Client: The target is a bacterial DinB-like domain-containing protein, and the binder is a 68-residue minibinder.

Target sequence: MENELSDRFEARWRFARGLTRDLLESLKTSELAFSPGSHLGPFWKHFRHLGRVQENYLRALETGKIVFGFDGASYSGDASKKPLLDYLDRLDVRLKQKLKTFEAARKIDWFGSTIDADTHLMRLADHEILHHGMFVVYVRLLGREFPSSWALWGL

Starting design: MKKMTREQLKRAFKAQYNFFRKDVFDDDDDDDDEGASLDKKLMAAIVIVLLKGYGVDDDLAEELLKEV

Modelled complex:
């Protein structure tokens, strides 16, 4: 797999997921249970959500269609750091293997619109970064320091 | 970048937002709590920002936020 768009995705994904992993590594088990409001949900479920969306995107590379849902969801762990880290790491192994056989021009159906697989994957990276914005709120409300890698945002 | 139609954007929003809500709460909660309304709008805003690069304009964004 060698083209400019695929190389850009891998660099962007390593950046986004690296920030996710650094934050998750830094949290205590009790902090993973924190929910800032009645309907925002506990921190640990948001890390699981990033994984479940990655599974949606990976499945779409096989089926040709994006579906946001629980079909094929593989996380059955609890609200603790190690199972979540292992889950995200396993998903990244799957992603790397898909990228080896990846056809960048393959079309993915997005709700009746078709997009290239490169665009599809860039949307996954965008999704991860946007959720980091919500994580900033969680960390601020917990009153804890950010991991050093998050200093790039001036935090 | 290929833009989606208004109807396609509404379907993408509903699918992604509903999944996000169910995934972090595990059920549909009663929405008569004022705090819940603000939480739902925050979550909807995240999905809307993701979709703005694909054709969500300000009028559609306001419509979607009013519906949550």

How does it sit?

Consultant: All structures and binding outcomes here are computed predictions, not measurements. The binder's first helix runs from target F111 past F68 to a histidine-rich patch around H49. Its second helix lies against target L40, M134, L130 and R123.

Client: The first step is A15P/F20S/R21L. Binder A15 touches target F111, F20 packs against target H46, H49, H131 and M134, and R21 hydrogen-bonds to the target's H39 backbone. Good or bad for predicted binding?

Consultant: Very bad, and no reliable pose emerges. Proline may disrupt the helix and serine cannot fill the aromatic ring's space, but their effects are inseparable here.

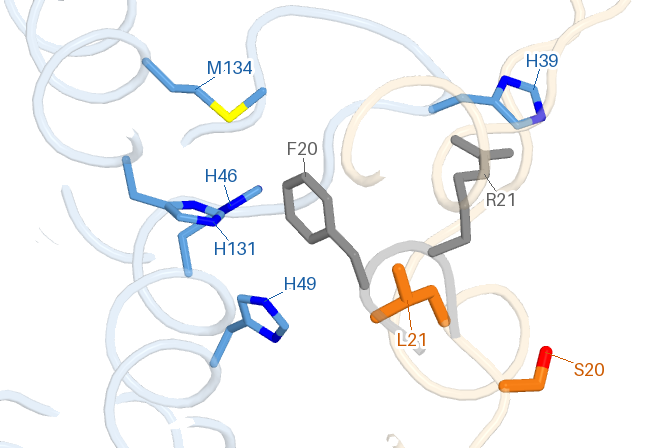
F20S and R21L, laid onto the earlier pose near target H39, H46, H49, H131 and M134, with old side chains gray, new ones orange and target residues blue. The close-ups each come from a single predicted structure, whose polar contacts are dashed; some don't hold up in repeat predictions, and the text doesn't count them.

Client: In F19T/F25M, F19 starts against target H49, R52 and F68 through F70, and F25 against target H39. Is the prediction gain, loss or neutral?

Consultant: Neutral. T19 keeps target F68 and hydrogen-bonds to the G69 backbone, perhaps offsetting lost packing. M25 still touches target H39.

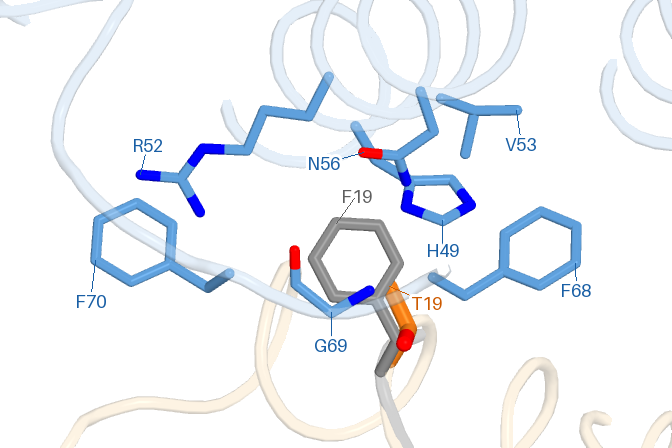
F19T beside target H49, R52, F68, G69 and F70.

Client: F19Q/I46V replaces that same F19, plus I46, which touches target M134. Is it a predicted downgrade?

Consultant: No, an upgrade, and it becomes the best design so far. Q19 hydrogen-bonds to target N56 and the G69 backbone, while V46 touches target L130 and M134. Glutamine's reach and polar tip plausibly suit this site, though valine may contribute.

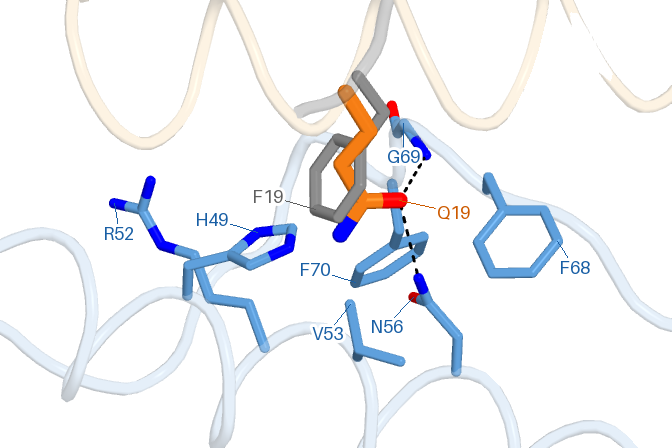
F19Q among target R52, N56, F68 and G69.

Client: With R11K/A15G, R11 hydrogen-bonds to the target's F111 backbone and A15 touches target F68 and F111. How does predicted binding shift, if at all?

Consultant: It doesn't appreciably shift. K11 merely rests against target F111 and G15 makes little contact, so neither original interaction seems essential.

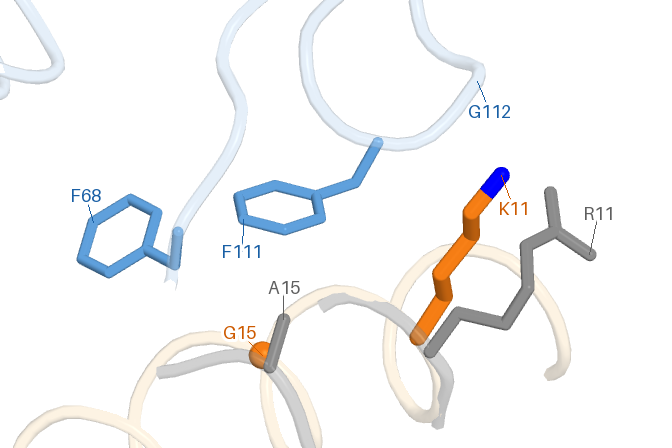
R11K and A15G near target F68, F111 and G112.

Client: In D29L/Y54M, loop residue D29 has no lasting target contact, and Y54 lies against target W110 and R123. Could the modelled hold tighten?

Consultant: No, it stays similar. L29 also makes no lasting contact, and methionine covers the same target residues, suggesting the ring is dispensable.

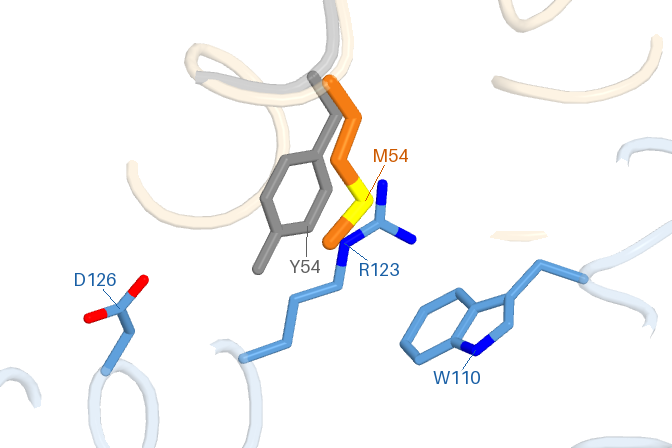
Y54M beside target W110, R123 and D126.

Client: Take F25M/A36V/L50H. F25 touches target S38 and H39, A36 target H39, and L50 target D126, H127 and L130. Good or bad in the predictions?

Consultant: Neither. H50 keeps leucine's neighbours and hydrogen-bonds to the target's R123 backbone, while M25 and V36 touch target H39. Binder V46 loses target L130, so gains and losses may cancel.

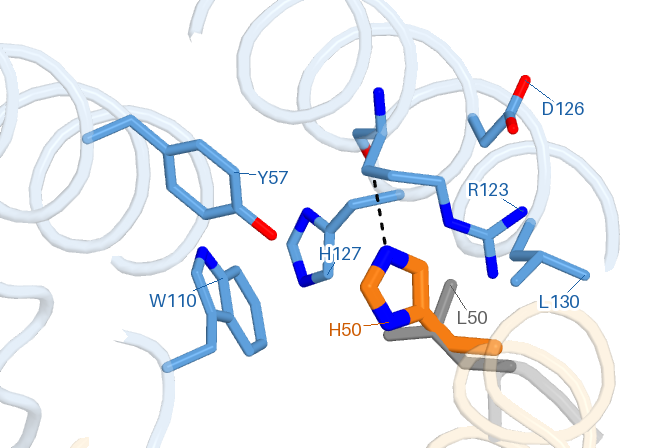
L50H near target R123, D126, H127 and L130.

Client: For K2S/A36V, K2 grazes target S113 and A36 touches target H39. Which predicted label fits: gain, loss or neutral?

Consultant: Loss. S2 remains marginal and V36 loses steady contact. Since A36V was tolerated in the previous combination, the cause is unclear.

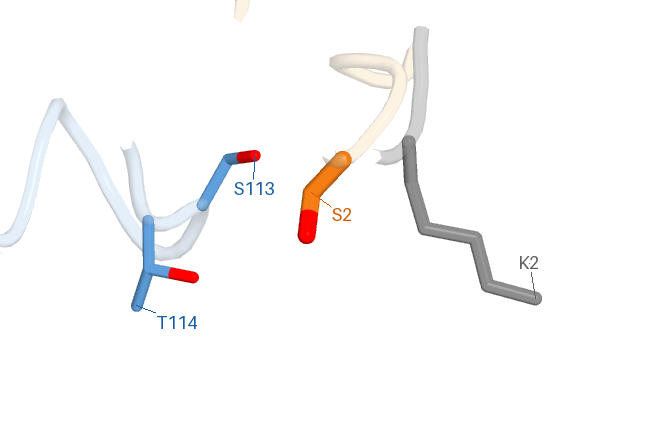
K2S near target S113 and T114.

Client: D29L/L50H pairs the noncontacting D29 with L50, which lies against target D126, H127 and L130. Should we expect a downgrade?

Consultant: No, a predicted upgrade, and it is carried forward. H50 again bonds to the target's R123 backbone, binder G53 gains a hydrogen bond to that arginine, and L29 stays clear. Histidine may suit this partly polar patch, but both replacements appeared in neutral combinations, so neither earns sole credit.

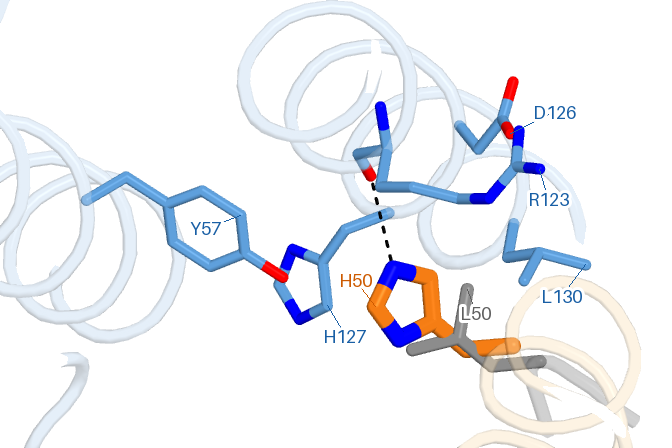
L50H beside target Y57, R123, D126, H127 and L130.

Client: In V24A/L42I/M43Q, V24 touches target G41 and H46, while L42 and M43 touch target L40. Does computed binding shift?

Consultant: It shifts downward. I42 keeps its contact, but A24 and Q43 only brush the target. Thinner hydrophobic packing is a likely cost.

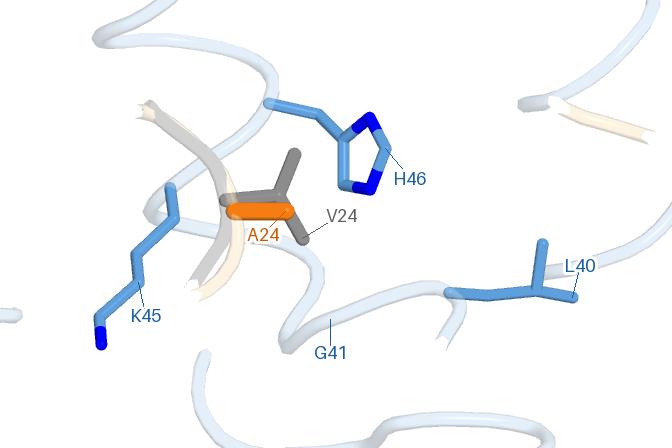
V24A near target L40, G41, K45 and H46.

Client: Consider A12V/Q19Y/L42F. A12 touches target W110 and F111, Q19 bonds to target N56 and G69, and L42 touches target L40. Is a tighter hold predicted?

Consultant: No, a much looser one. Y19 keeps the bond to target G69 but loses N56, V12 loses target W110, and F42 adds target M134. These larger side chains may unsettle the fit together, since the starting design accommodated a ring at 19.

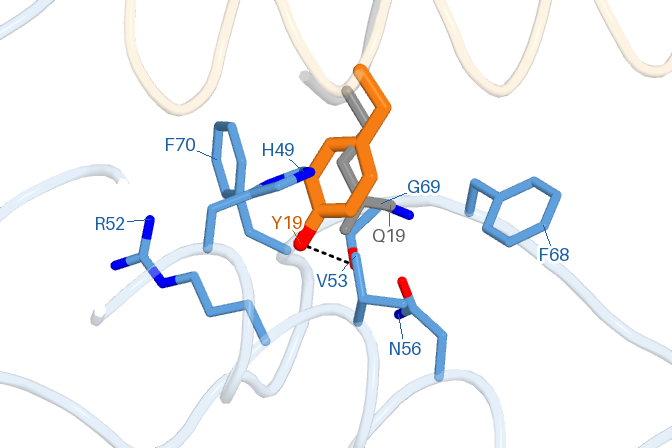
Q19Y among target H49, N56, F68, G69 and F70.

Client: With F25N/D26Y, F25 lies along target H39 through G41, and D26 forms salt bridges with target K45 and R48. Good or bad for modelled binding?

Consultant: Neither. N25 retains only target H39, and Y26 has no steady partner. Those loop salt bridges may contribute little, perhaps because water competes for them.

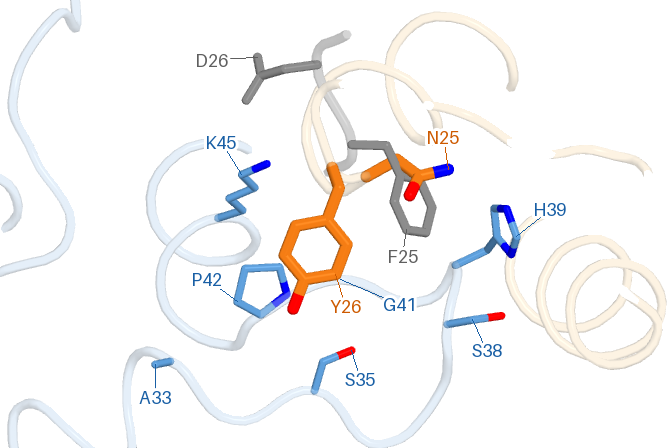
F25N and D26Y near target S38, H39, G41 and K45.

Client: Now F20H/H50E/Y54A. F20 packs on target H46, H49, H131 and M134, H50 bonds to the target's R123 backbone, and Y54 bonds to target Y57 and touches W110 and R123. Predicted gain, loss or neutral?

Consultant: A large loss. H20 hydrogen-bonds to target H49, H127 and H131 but gives up most of its packing. E50 loses the backbone bond and brings negative charge near target D126, while A54 scarcely reaches the target. The new bonds apparently cannot repay these combined costs.

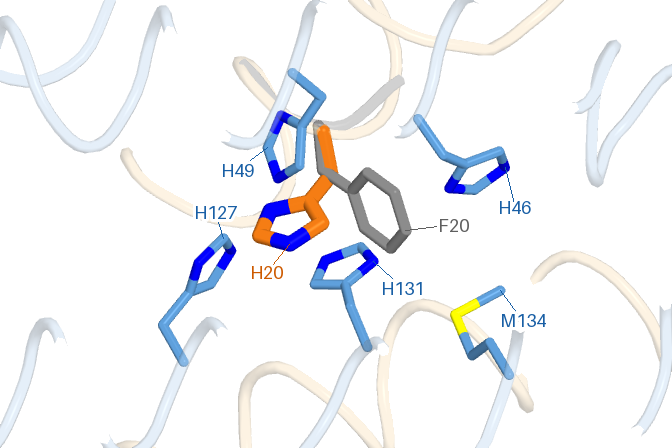
F20H among target H46, H49, H127, H131 and M134.

Client: In L42V/Y54M/L64M, L42 touches target L40, Y54 meets target Y57, W110 and R123, and L64 has no steady contact. Is this a computed downgrade?

Consultant: No, an upgrade, and it is the new best design so far. V42 and M54 keep the packing, M64 stays off the target, and binder L38 and D39 gain contacts with target H39. Smaller valine may let the helix settle, though that is unproven. Y54M was earlier part of a neutral pair.

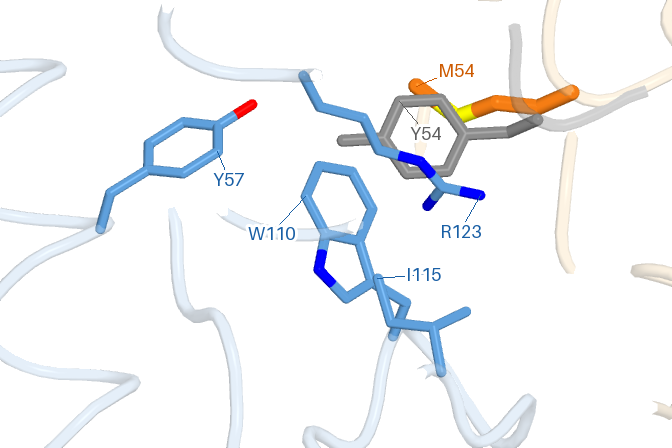
Y54M near target Y57, W110, I115 and R123.

Client: For V42P/H50L, V42 touches target L40 and H50 bonds to the target's R123 backbone. How does predicted binding move?

Consultant: Sharply downward. P42 loses contact, L50 packs without the hydrogen bond, and binder D39 loses its bonds to target H39 and L40. Proline probably distorts the helix, though restoring leucine may also cost something.

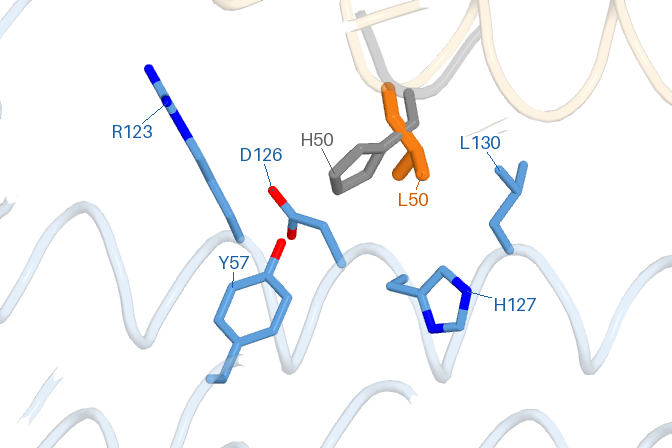
H50L beside target R123, D126, H127 and L130.

Client: Q19I/V46F replaces Q19, bonded to target N56 and G69, and V46, against target L130 and M134. Could the predicted hold tighten?

Consultant: No, it loosens. I19 touches target F68 and G69, but its side chain cannot hydrogen-bond. F46 adds bulk without new partners. Either could be responsible.

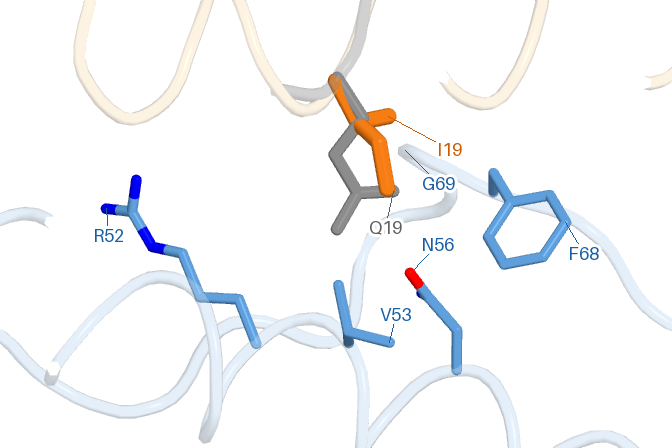
Q19I near target N56, F68 and G69.

Client: In Q16M/V46I/V49E, Q16 touches target F68, V46 target L130 and M134, and V49 target L130. Good or bad for expected binding?

Consultant: Bad, although all keep their partners. Charged glutamate against leucine is a plausible penalty, but the contacts don't settle it.

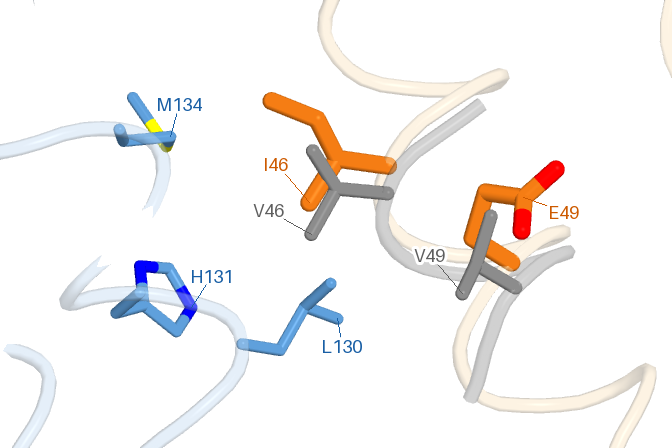
V46I and V49E near target L130, H131 and M134.

Client: With Q8E/L38V, Q8 bonds to the backbone of target F111 and G112, and L38 touches target H39. What label do the predictions give?

Consultant: Loss. E8 bonds to target S113 instead, and V38 loses contact. Glutamate cannot donate hydrogen bonds to backbone carbonyls as glutamine can, which may matter.

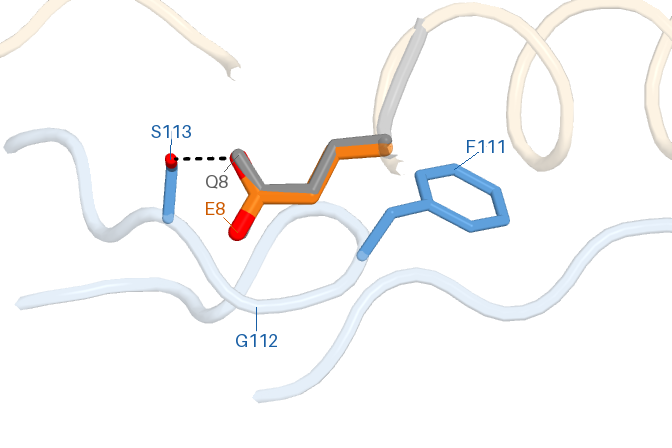
Q8E beside target F111, G112 and S113.

Client: Q8V/Q16F/L38Y changes the same Q8 and L38, bonded to the target's backbone and touching its H39 respectively, plus Q16, against target F68. A predicted downgrade?

Consultant: Yes, a downgrade. F16 reaches target Y57, F68, W110, F111 and H127, but V8 packs without hydrogen bonds, Y38 loses contact, and binder H50 loses its bond to target R123. Broader packing seemingly fails to compensate.

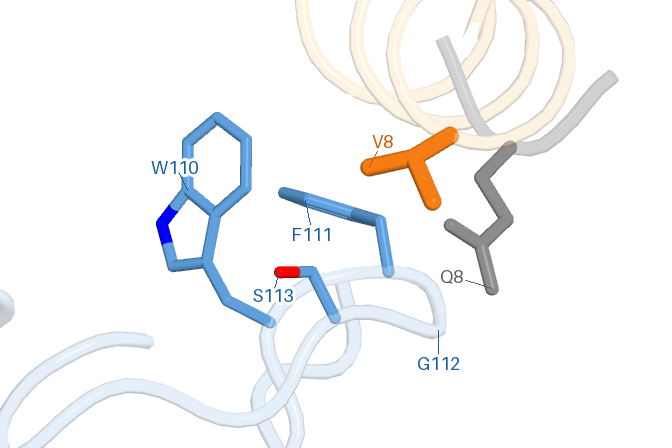
Q8V beside target W110, F111, G112 and S113.

Client: In K3Q/D23I, K3 grazes target S113, while D23 bonds to target R48 and H49 and forms a salt bridge with R52. Does modelled binding shift?

Consultant: Far downward, with no dependable pose. Losing aspartate against this basic patch is the likelier cause, given how peripheral K3 is, though neither is changed alone.

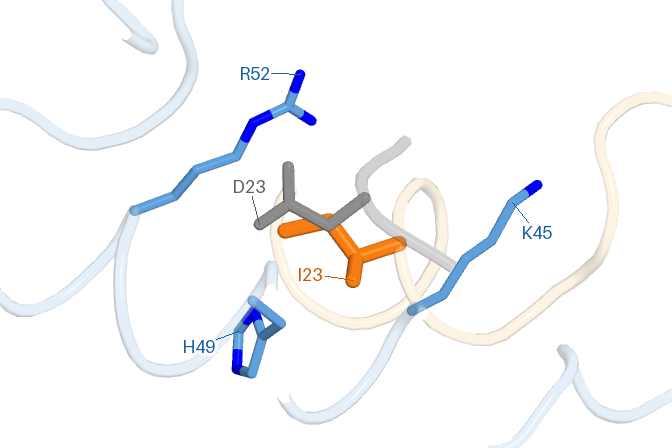
D23I near target K45, H49 and R52.

Client: Which design is best overall?

Consultant: The one carrying F19Q/D29L/L42V/I46V/L50H/Y54M/L64M. Its interface is confidently modelled, and its predicted binding is far better than the starting design's.

Final design: MKKMTREQLKRAFKAQYNQFRKDVFDDDLDDDDEGASLDKKVMAAVVIVHLKGMGVDDDLAEEMLKEV

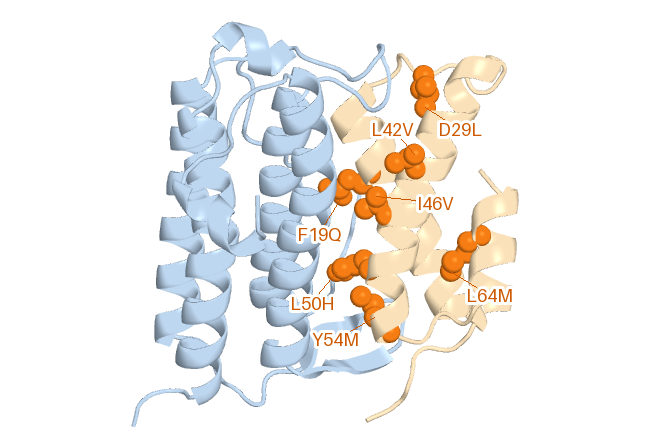
The whole final complex, with the target pale blue, the binder pale orange and side chains that differ from the start as orange spheres.

Client: What does this target want from a binder?

Consultant: The evidence comes from combined replacements, but the predictions favor a hydrophobic ring at binder position 20, against the target's histidines and M134, and aspartate at 23, facing target H49 and R52. They favor well-placed hydrogen bonding: glutamine at 8 for the target's F111 and G112 backbone, glutamine at 19 for target N56 and G69, and histidine at 50 for the target's R123 backbone.

Around these, they favor modest hydrophobic side chains: valine at 24, 42, 46 and 49, leucine at 38, and methionine at 43 and 54. Positions 11, 25 and 26 look more forgiving. They disfavor proline within the interface helices, glutamate at 8, 49 or 50, and extra bulk that comes at the expense of existing hydrogen bonds.